User: How does an antibody grip a site where small, partly greasy helix side chains sit beside a loop of exposed backbone, with charged residues around the edge? The target is a glutaredoxin domain-containing protein from Micrococcales.

Target sequence: MTAPVPVTVYSKPSCVQCTATKRHLDRKHITYEEDDATTDGNLAAILSLGHKAAPVVVIAPDGPGSELSWAEYRPDLIDALAENRIDDIRNALDRKAT

Starting heavy and light variable domains: VH: EVQLQQSGVELVRAGSSVKMSCKASGYTFTNSVMNWVKQRPGQGLEWIGYNIPAYDFITYNEKFKGKTTLTVDKSSNTAYMQLRSLTSEDSAVYFCARTPTSSDTPAFDYWGQGTTLTVSS VL: DIQMTQIPSSLSASLGDRVSISCRASQDISNYLNWYQQKPDGTIKLLIYFADKLHSGVPSRFSGSGSGTDYSLTISNLEQEDIATYFCQQLKSDSLTFGGGTKLEIK

Computed backbone of the complex, before any changes:
Amino acid sequence: MTAPVPVTVYSKPSCVQCTATKRHLDRKHITYEEDDATTDGNLAAILSLGHKAAPVVVIAPDGPGSELSWAEYRPDLIDALAENRIDDIRNALDRKAT
Amino acid sequence: EVQLQQSGVELVRAGSSVKMSCKASGYTFTNSVMNWVKQRPGQGLEWIGYNIPAYDFITYNEKFKGKTTLTVDKSSNTAYMQLRSLTSEDSAVYFCARTPTSSDTPAFDYWGQGTTLTVSS
Amino acid sequence: DIQMTQIPSSLSASLGDRVSISCRASQDISNYLNWYQQKPDGTIKLLIYFADKLHSGVPSRFSGSGSGTDYSLTISNLEQEDIATYFCQQLKSDSLTFGGGTKLEIK
């Protein structure tokens, strides 16, 4: 068994995209840590990653320093993560970074 | 202006099924969540569940799983709720209500007028 | 489920009065609480969201307050059109719940 990719989901109450993200991860049997997007520290971290609001998903495919992140409910990226298609995720995120 | 127009009064026999509608206008249908709420005569409000049209995603209150089916038709901006195996306990007014998906307003900000369902034996 | 206890279940007051309705949650809901008005004809509308924020078009004689588990709706200078049933709602949990309602009558 390969080691699972570490996943963290920043979420908040009354957030339907957060609910959709967590349920999709559960359907794909992806384990994740959940953290509160509304704390001052976590909001600052989200903004430093270039995002504006919950949900934010952070993954570390190759351990510390390999972090990739996205905002909003992204079923395409969750599906790719479930299939270990990490380069597809990188390419999708890099197309918006230029 | 936002409007939610619900289908008319339903009088149906116990054991049958009914499907009611909620037609949305005045906003982008896929930018909101559609909720459903039950109110029995002289009683409070019970949340049934919601559909997120953008993702074909549905959440049910556990009490209503197996009783209800929520669907949407994005081409007509209409949400539907079907109730099955009807009993007298299902006699109620049923409301649709929206919650904006990307709003800082976590609320049912617009409601339909309600559909009255009477289940006869 | 988070239980919402609403007090009183009914009240009667005079035009021009100031009344308050209480809503208590079984656990902290961190201001994820809304107030709704249901008119006698059955129509429902949002009054207050996130404990104390007035929804667009709602008269300023309506106000919300509270935090944690204890919340209130206050109606100042009651008008005839305020005859209604009032409901609180929590949205902290994914299983949304309403208070039992408060029926307001005007003498």

Model: It has to cover the nonpolar surface while giving buried polar groups a partner. All structures and changes in binding here are computed, and none is confirmed by measurement. Numbering runs sequentially along each chain.

At the start, heavy V33, Y50, I52 and T101 surround target V16. Heavy Y55 meets target Q17 and Y73, heavy F57 and T59 reach the helix carrying target A20 and R23, and light Y32 and K92 rest against the loop at target P13. This design is the first reference, and any mutant that improves on the reference replaces it.

User: What do heavy Y50L, I52F and Y55F do in CDR-H2?

Model: Predicted binding is about the same, so the reference stays. Heavy L50 and F52 still cover target V16, and F52 also reaches Q17. Heavy F55 gives up the hydrogen bond to target Q17 but adds contact with P75. Gains and losses may cancel.

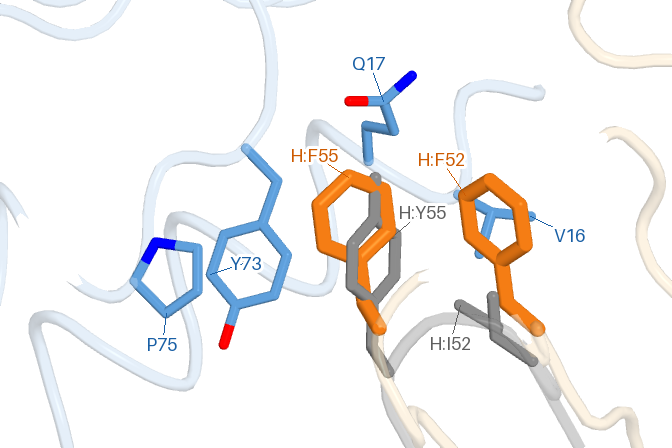
Heavy Y55F and I52F near target V16, Q17, Y73 and P75, with old side chains gray, new ones orange and target residues blue. Each close-up shows one of several predicted models, with close polar atoms joined by dashes; the text counts only contacts that most of the models share.

User: And heavy P106L with light L96F?

Model: This mutant is more likely to bind, by the model, and becomes the reference. In CDR-H3, proline only grazes target S14, whereas leucine lies against S14 and V16 and hydrogen-bonds to S14 through its backbone. Replacing proline frees a backbone NH, which may explain the gain. Light 96 has no steady contact either way, though its edit could contribute.

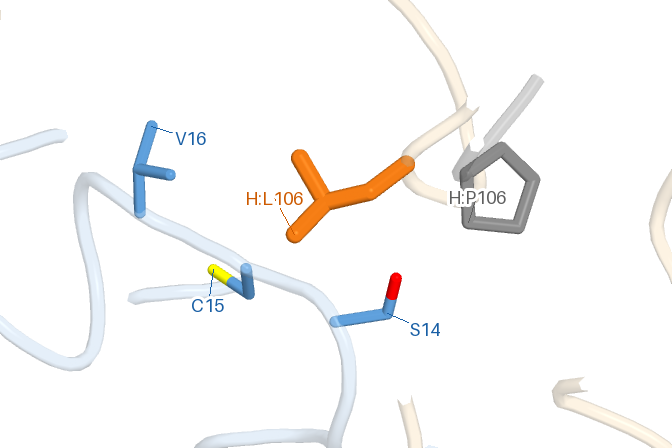
Heavy P106L beside target S14, C15 and V16.

User: What about heavy T105V and A107T with light L91T?

Model: They are expected to help, and all carry forward. In CDR-L3, T91 keeps the backbone pairing with target S14 and adds a side-chain hydrogen bond that leucine cannot make. Heavy L106 now pairs with that serine's backbone too. Heavy 105 still just brushes the loop and 107 has no steady contact, so the hydroxyl is a plausible but unisolated cause.

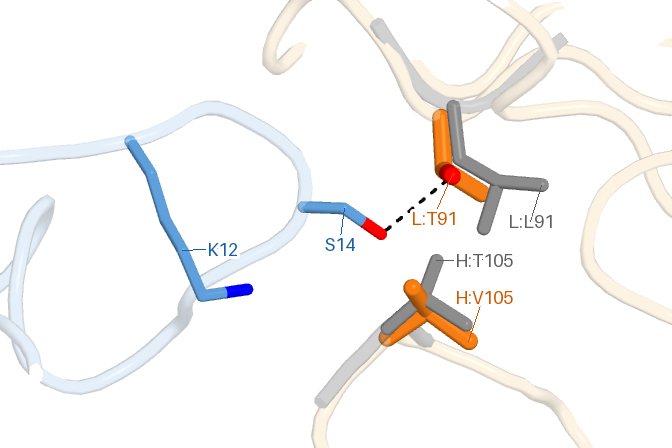
Light L91T and heavy T105V near target K12 and S14.

User: How do heavy F57I and T101D fare with light T91D?

Model: The mutant is a far poorer predicted binder and is dropped. In the reference, heavy F57 covers target A20, R23 and Y73, heavy T101 touches Q17, and light T91 bonds to S14. The mutant has no reliable placement, so the cost of burying carboxylates or losing the ring is only a guess.

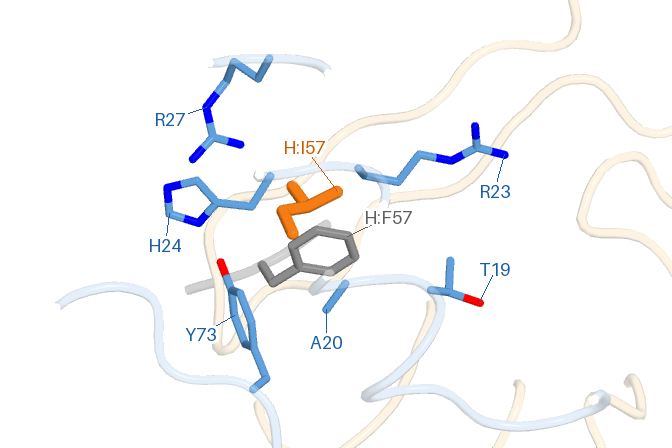
Heavy F57I near target A20, R23 and Y73.

User: Heavy Y55R with light Y32H?

Model: These are expected to hurt badly. They replace the tyrosines lying on target Y73 and P75 and on target P13 and S14. Flat rings generally suit proline surfaces, but the model cannot place this mutant with confidence, so neither edit can be singled out.

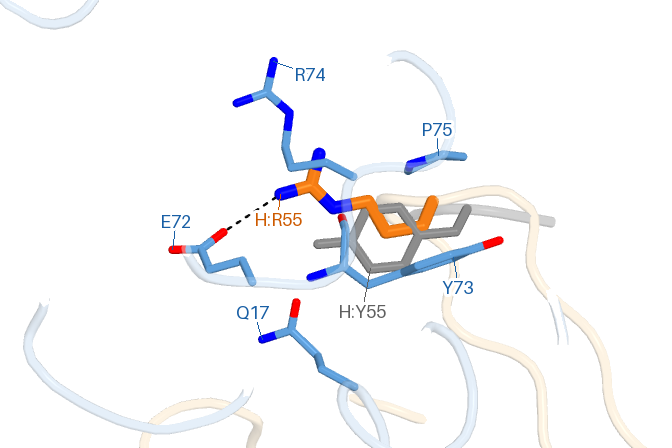
Heavy Y55R near target E72, Y73, R74 and P75.

User: What happens with heavy L106F and light K92R?

Model: Binding becomes less likely, by the model. Both residues keep their target contacts, but heavy Y50 leaves target V16, light T91 loses its backbone pairing with S14, and light D94 loses its hydrogen bond to T19. The bulkier residues may shift the fit, despite new heavy-chain contacts with target R23 and R27.

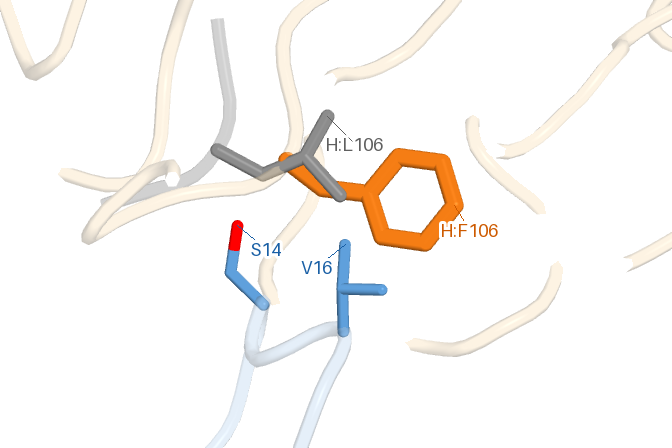
Heavy L106F beside target S14 and V16.

User: And light T91W with D94Y?

Model: This is a much poorer predicted binder. The edits remove the light T91 hydroxyl that bonds to target S14, and the light D94 carboxylate that bonds to target T19 and pairs with R23. No dependable pose emerges; large rings may fit poorly in these polar spots.

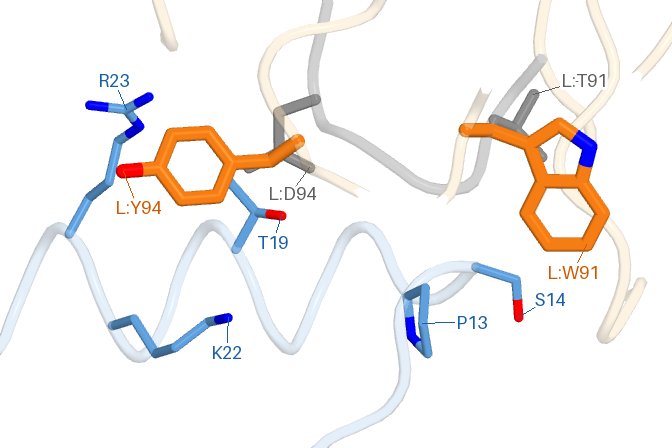
Light D94Y and T91W near target S14, T19 and R23.

User: What about heavy Y55R with light T91S?

Model: The mutant is far less likely to bind, by the model. Light S91 preserves the bonds to target S14, which points suspicion at the arginine. Heavy R55 forms a salt bridge with target E72 and bonds to the Y73 backbone, but leaves P75 and sits near the like charge of R74. A new salt bridge need not repay such costs.

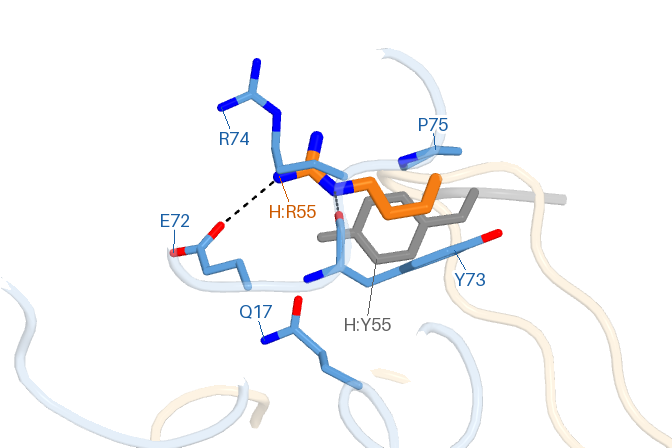
Heavy Y55R among target E72, Y73, R74 and P75.

User: Light Y32F with T91G?

Model: The pair is expected to hurt. Light F32 still covers target P13 and S14, but glycine has no hydroxyl to offer S14, and both light 91 and heavy L106 lose their backbone pairing with it. Light K92 picks up such a pairing and heavy D104 forms a salt bridge with target K12, apparently without compensating.

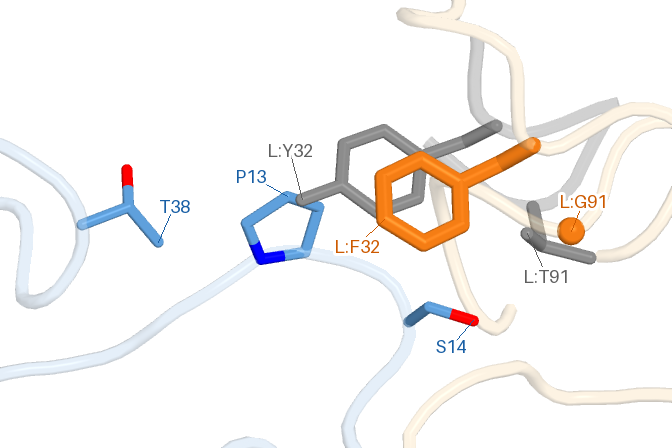
Light Y32F and T91G near target P13 and S14.

User: How about heavy T101I with light K92Y?

Model: This is a better predicted binder and the new reference. The partners stay the same: heavy 101 touches target Q17, and light 92 touches target P13. Isoleucine offers more nonpolar surface and tyrosine can stack on proline, so better packing is a reasonable inference, with the credit undivided.

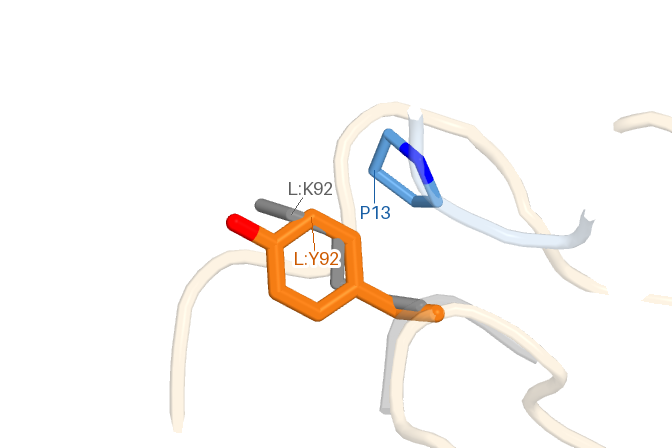
Light K92Y beside target P13.

User: And heavy D104E with light Y32S?

Model: By the model, this mutant is less likely to bind. Heavy E104 keeps the backbone hydrogen bond to target K12. Light S32 bonds to target S14 but no longer covers P13, and the bonds to S14 from heavy L106 and light T91 are partly lost. The missing ring is the likelier cause.

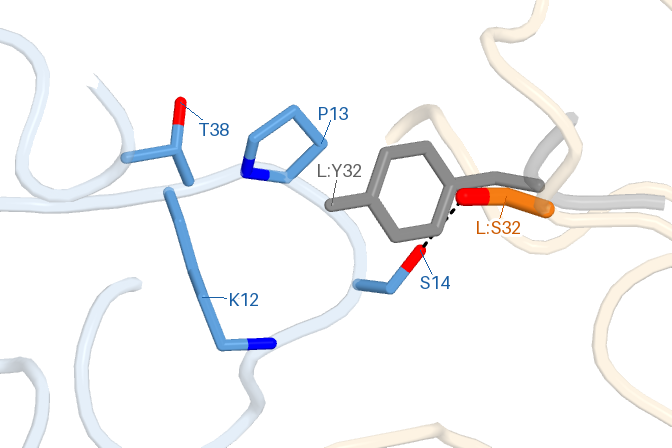
Light Y32S near target K12, P13 and S14.

User: What do heavy S32A, F57I and I58V do?

Model: They make a poorer predicted binder. Heavy I57 touches target A20 but lacks the ring's contact with R23, although the heavy V58 backbone now bonds to that arginine. Heavy Y50 also leaves target V16, and light D94 packs less against T19. Heavy 32 has no steady contact before or after.

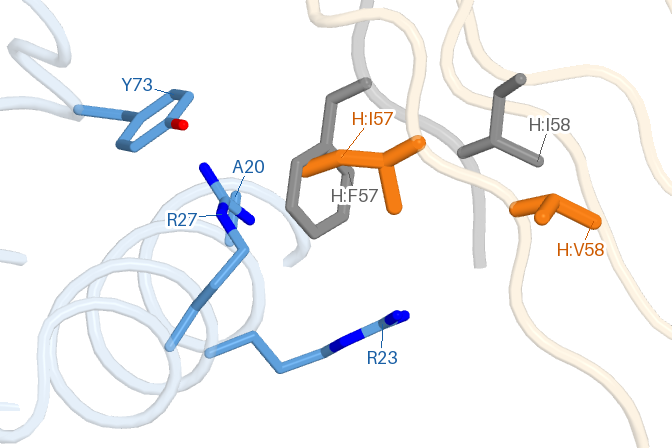
Heavy F57I and I58V near target A20 and R23.

User: Heavy F57I with light T91I?

Model: Together they are expected to hurt greatly. Heavy I57 again misses target R23. Light I91 is branched like threonine but has no hydroxyl, and loses all hydrogen bonding to target S14. Packing on target V16 and P75 thins as well. The larger drop than in the previous mutant suggests that light 91 matters.

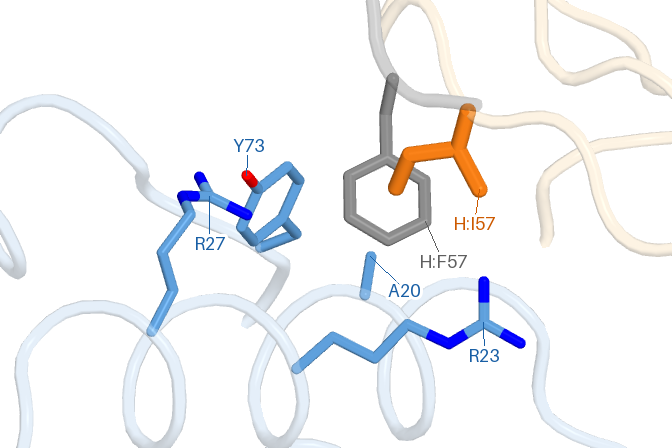
Heavy F57I near target A20, R23 and Y73.

User: What about heavy A54R, S102D and L106V?

Model: The mutant is more likely to bind, by the model, and takes over as the reference. The contacts do not explain why. Heavy R54 has no steady partner, and D102 only skims target Q17. Heavy V106 retains packing and a backbone hydrogen bond with target S14, but gives up the backbone pairing and the contact with V16.

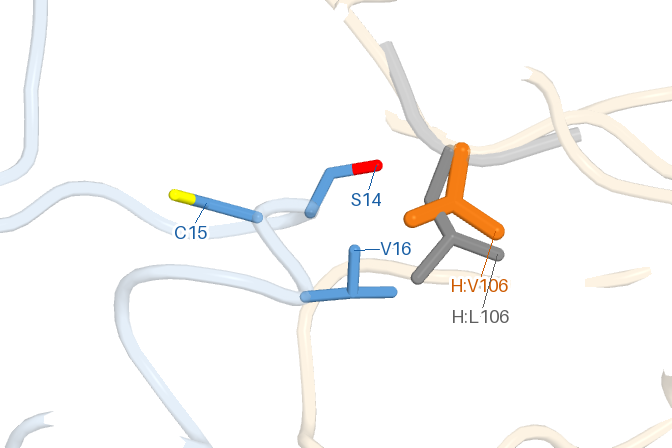
Heavy L106V beside target S14, C15 and V16.

User: And heavy V106L with light D94E?

Model: These are expected to hurt, so the reference stands. Heavy L106 regains backbone pairing with target S14, and light E94 keeps its hold on target T19 while adding a salt bridge to R23. Again the contacts do not account for the result.

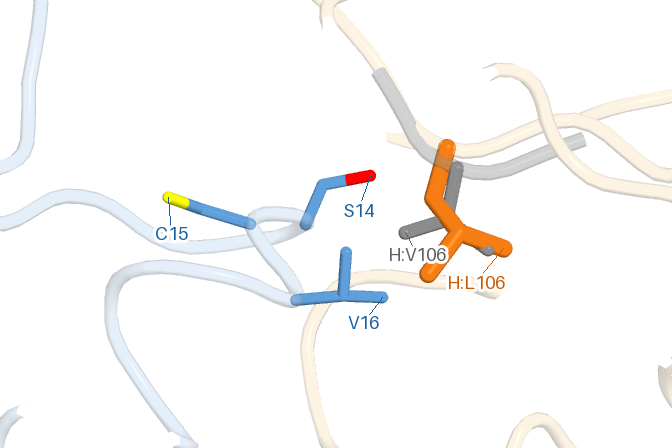
Heavy V106L beside target S14, C15 and V16.

User: How do heavy Y55L, F57I and V106S fare?

Model: They give a far poorer predicted binder. Heavy L55 loses target P75, and I57 leaves A20 and R23 for Y73. Heavy S106 adds hydrogen bonding to target S14, which apparently cannot make up for the lost aromatic surface.

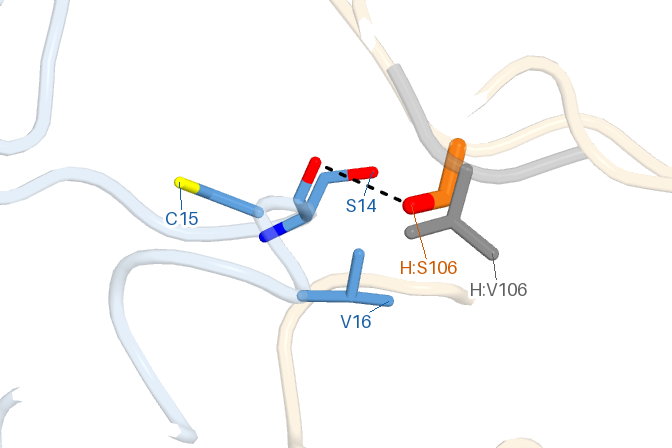
Heavy V106S beside target S14, C15 and V16.

User: Heavy Y55F with V105N?

Model: Predicted binding is essentially unchanged, and the reference stays. Heavy F55 covers target Y73 and P75 as tyrosine does, suggesting that the ring matters more than its hydroxyl. Heavy N105 only brushes target K12 and S14.

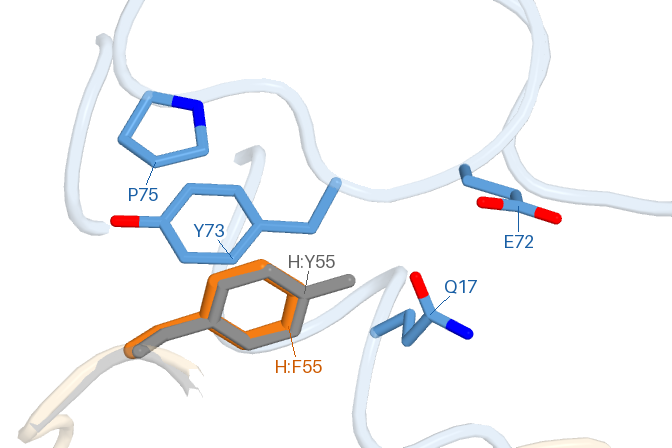
Heavy Y55F near target Q17, Y73 and P75.

User: Which design comes out best overall?

Model: The current reference, a far better predicted binder than the start, with a confidently modelled interface. It carries heavy A54R, T101I, S102D, T105V, P106V and A107T, and light L91T, K92Y and L96F.

Its sequences: VH: EVQLQQSGVELVRAGSSVKMSCKASGYTFTNSVMNWVKQRPGQGLEWIGYNIPRYDFITYNEKFKGKTTLTVDKSSNTAYMQLRSLTSEDSAVYFCARTPIDSDVVTFDYWGQGTTLTVSS VL: DIQMTQIPSSLSASLGDRVSISCRASQDISNYLNWYQQKPDGTIKLLIYFADKLHSGVPSRFSGSGSGTDYSLTISNLEQEDIATYFCQQTYSDSFTFGGGTKLEIK

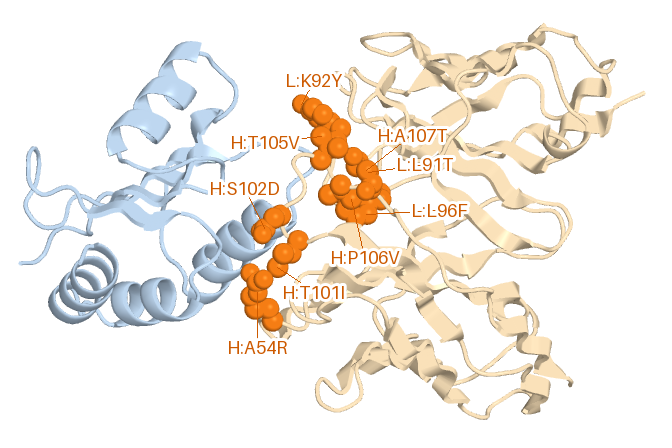
The whole final complex, with the target pale blue, the binder pale orange and side chains that differ from the start as orange spheres.

User: So what does this target want from a binder?

Model: The predictions favor hydrogen bonds to target S14, framed by rings and nonpolar packing. At S14, they favor threonine at light 91 and valine or leucine at heavy 106, whose backbone joins in. Tyrosines at light 32 and 92 suit target P13. Heavy V33, Y50 and I52 cover target V16, and heavy I101 meets Q17. Heavy 55 suits tyrosine or phenylalanine against target Y73 and P75, heavy 57 suits phenylalanine over A20 and R23, and light D94 and heavy T59 supply hydrogen bonds to target T19 and R23 respectively.

The predictions disfavor mutants that give up the rings at heavy 55, heavy 57 or light 32, replace light T91, or put phenylalanine at heavy 106. Extra salt bridges do not rescue the mutants that gain them. Since every mutant combines edits, these preferences are inferences, firmest where a pattern recurs.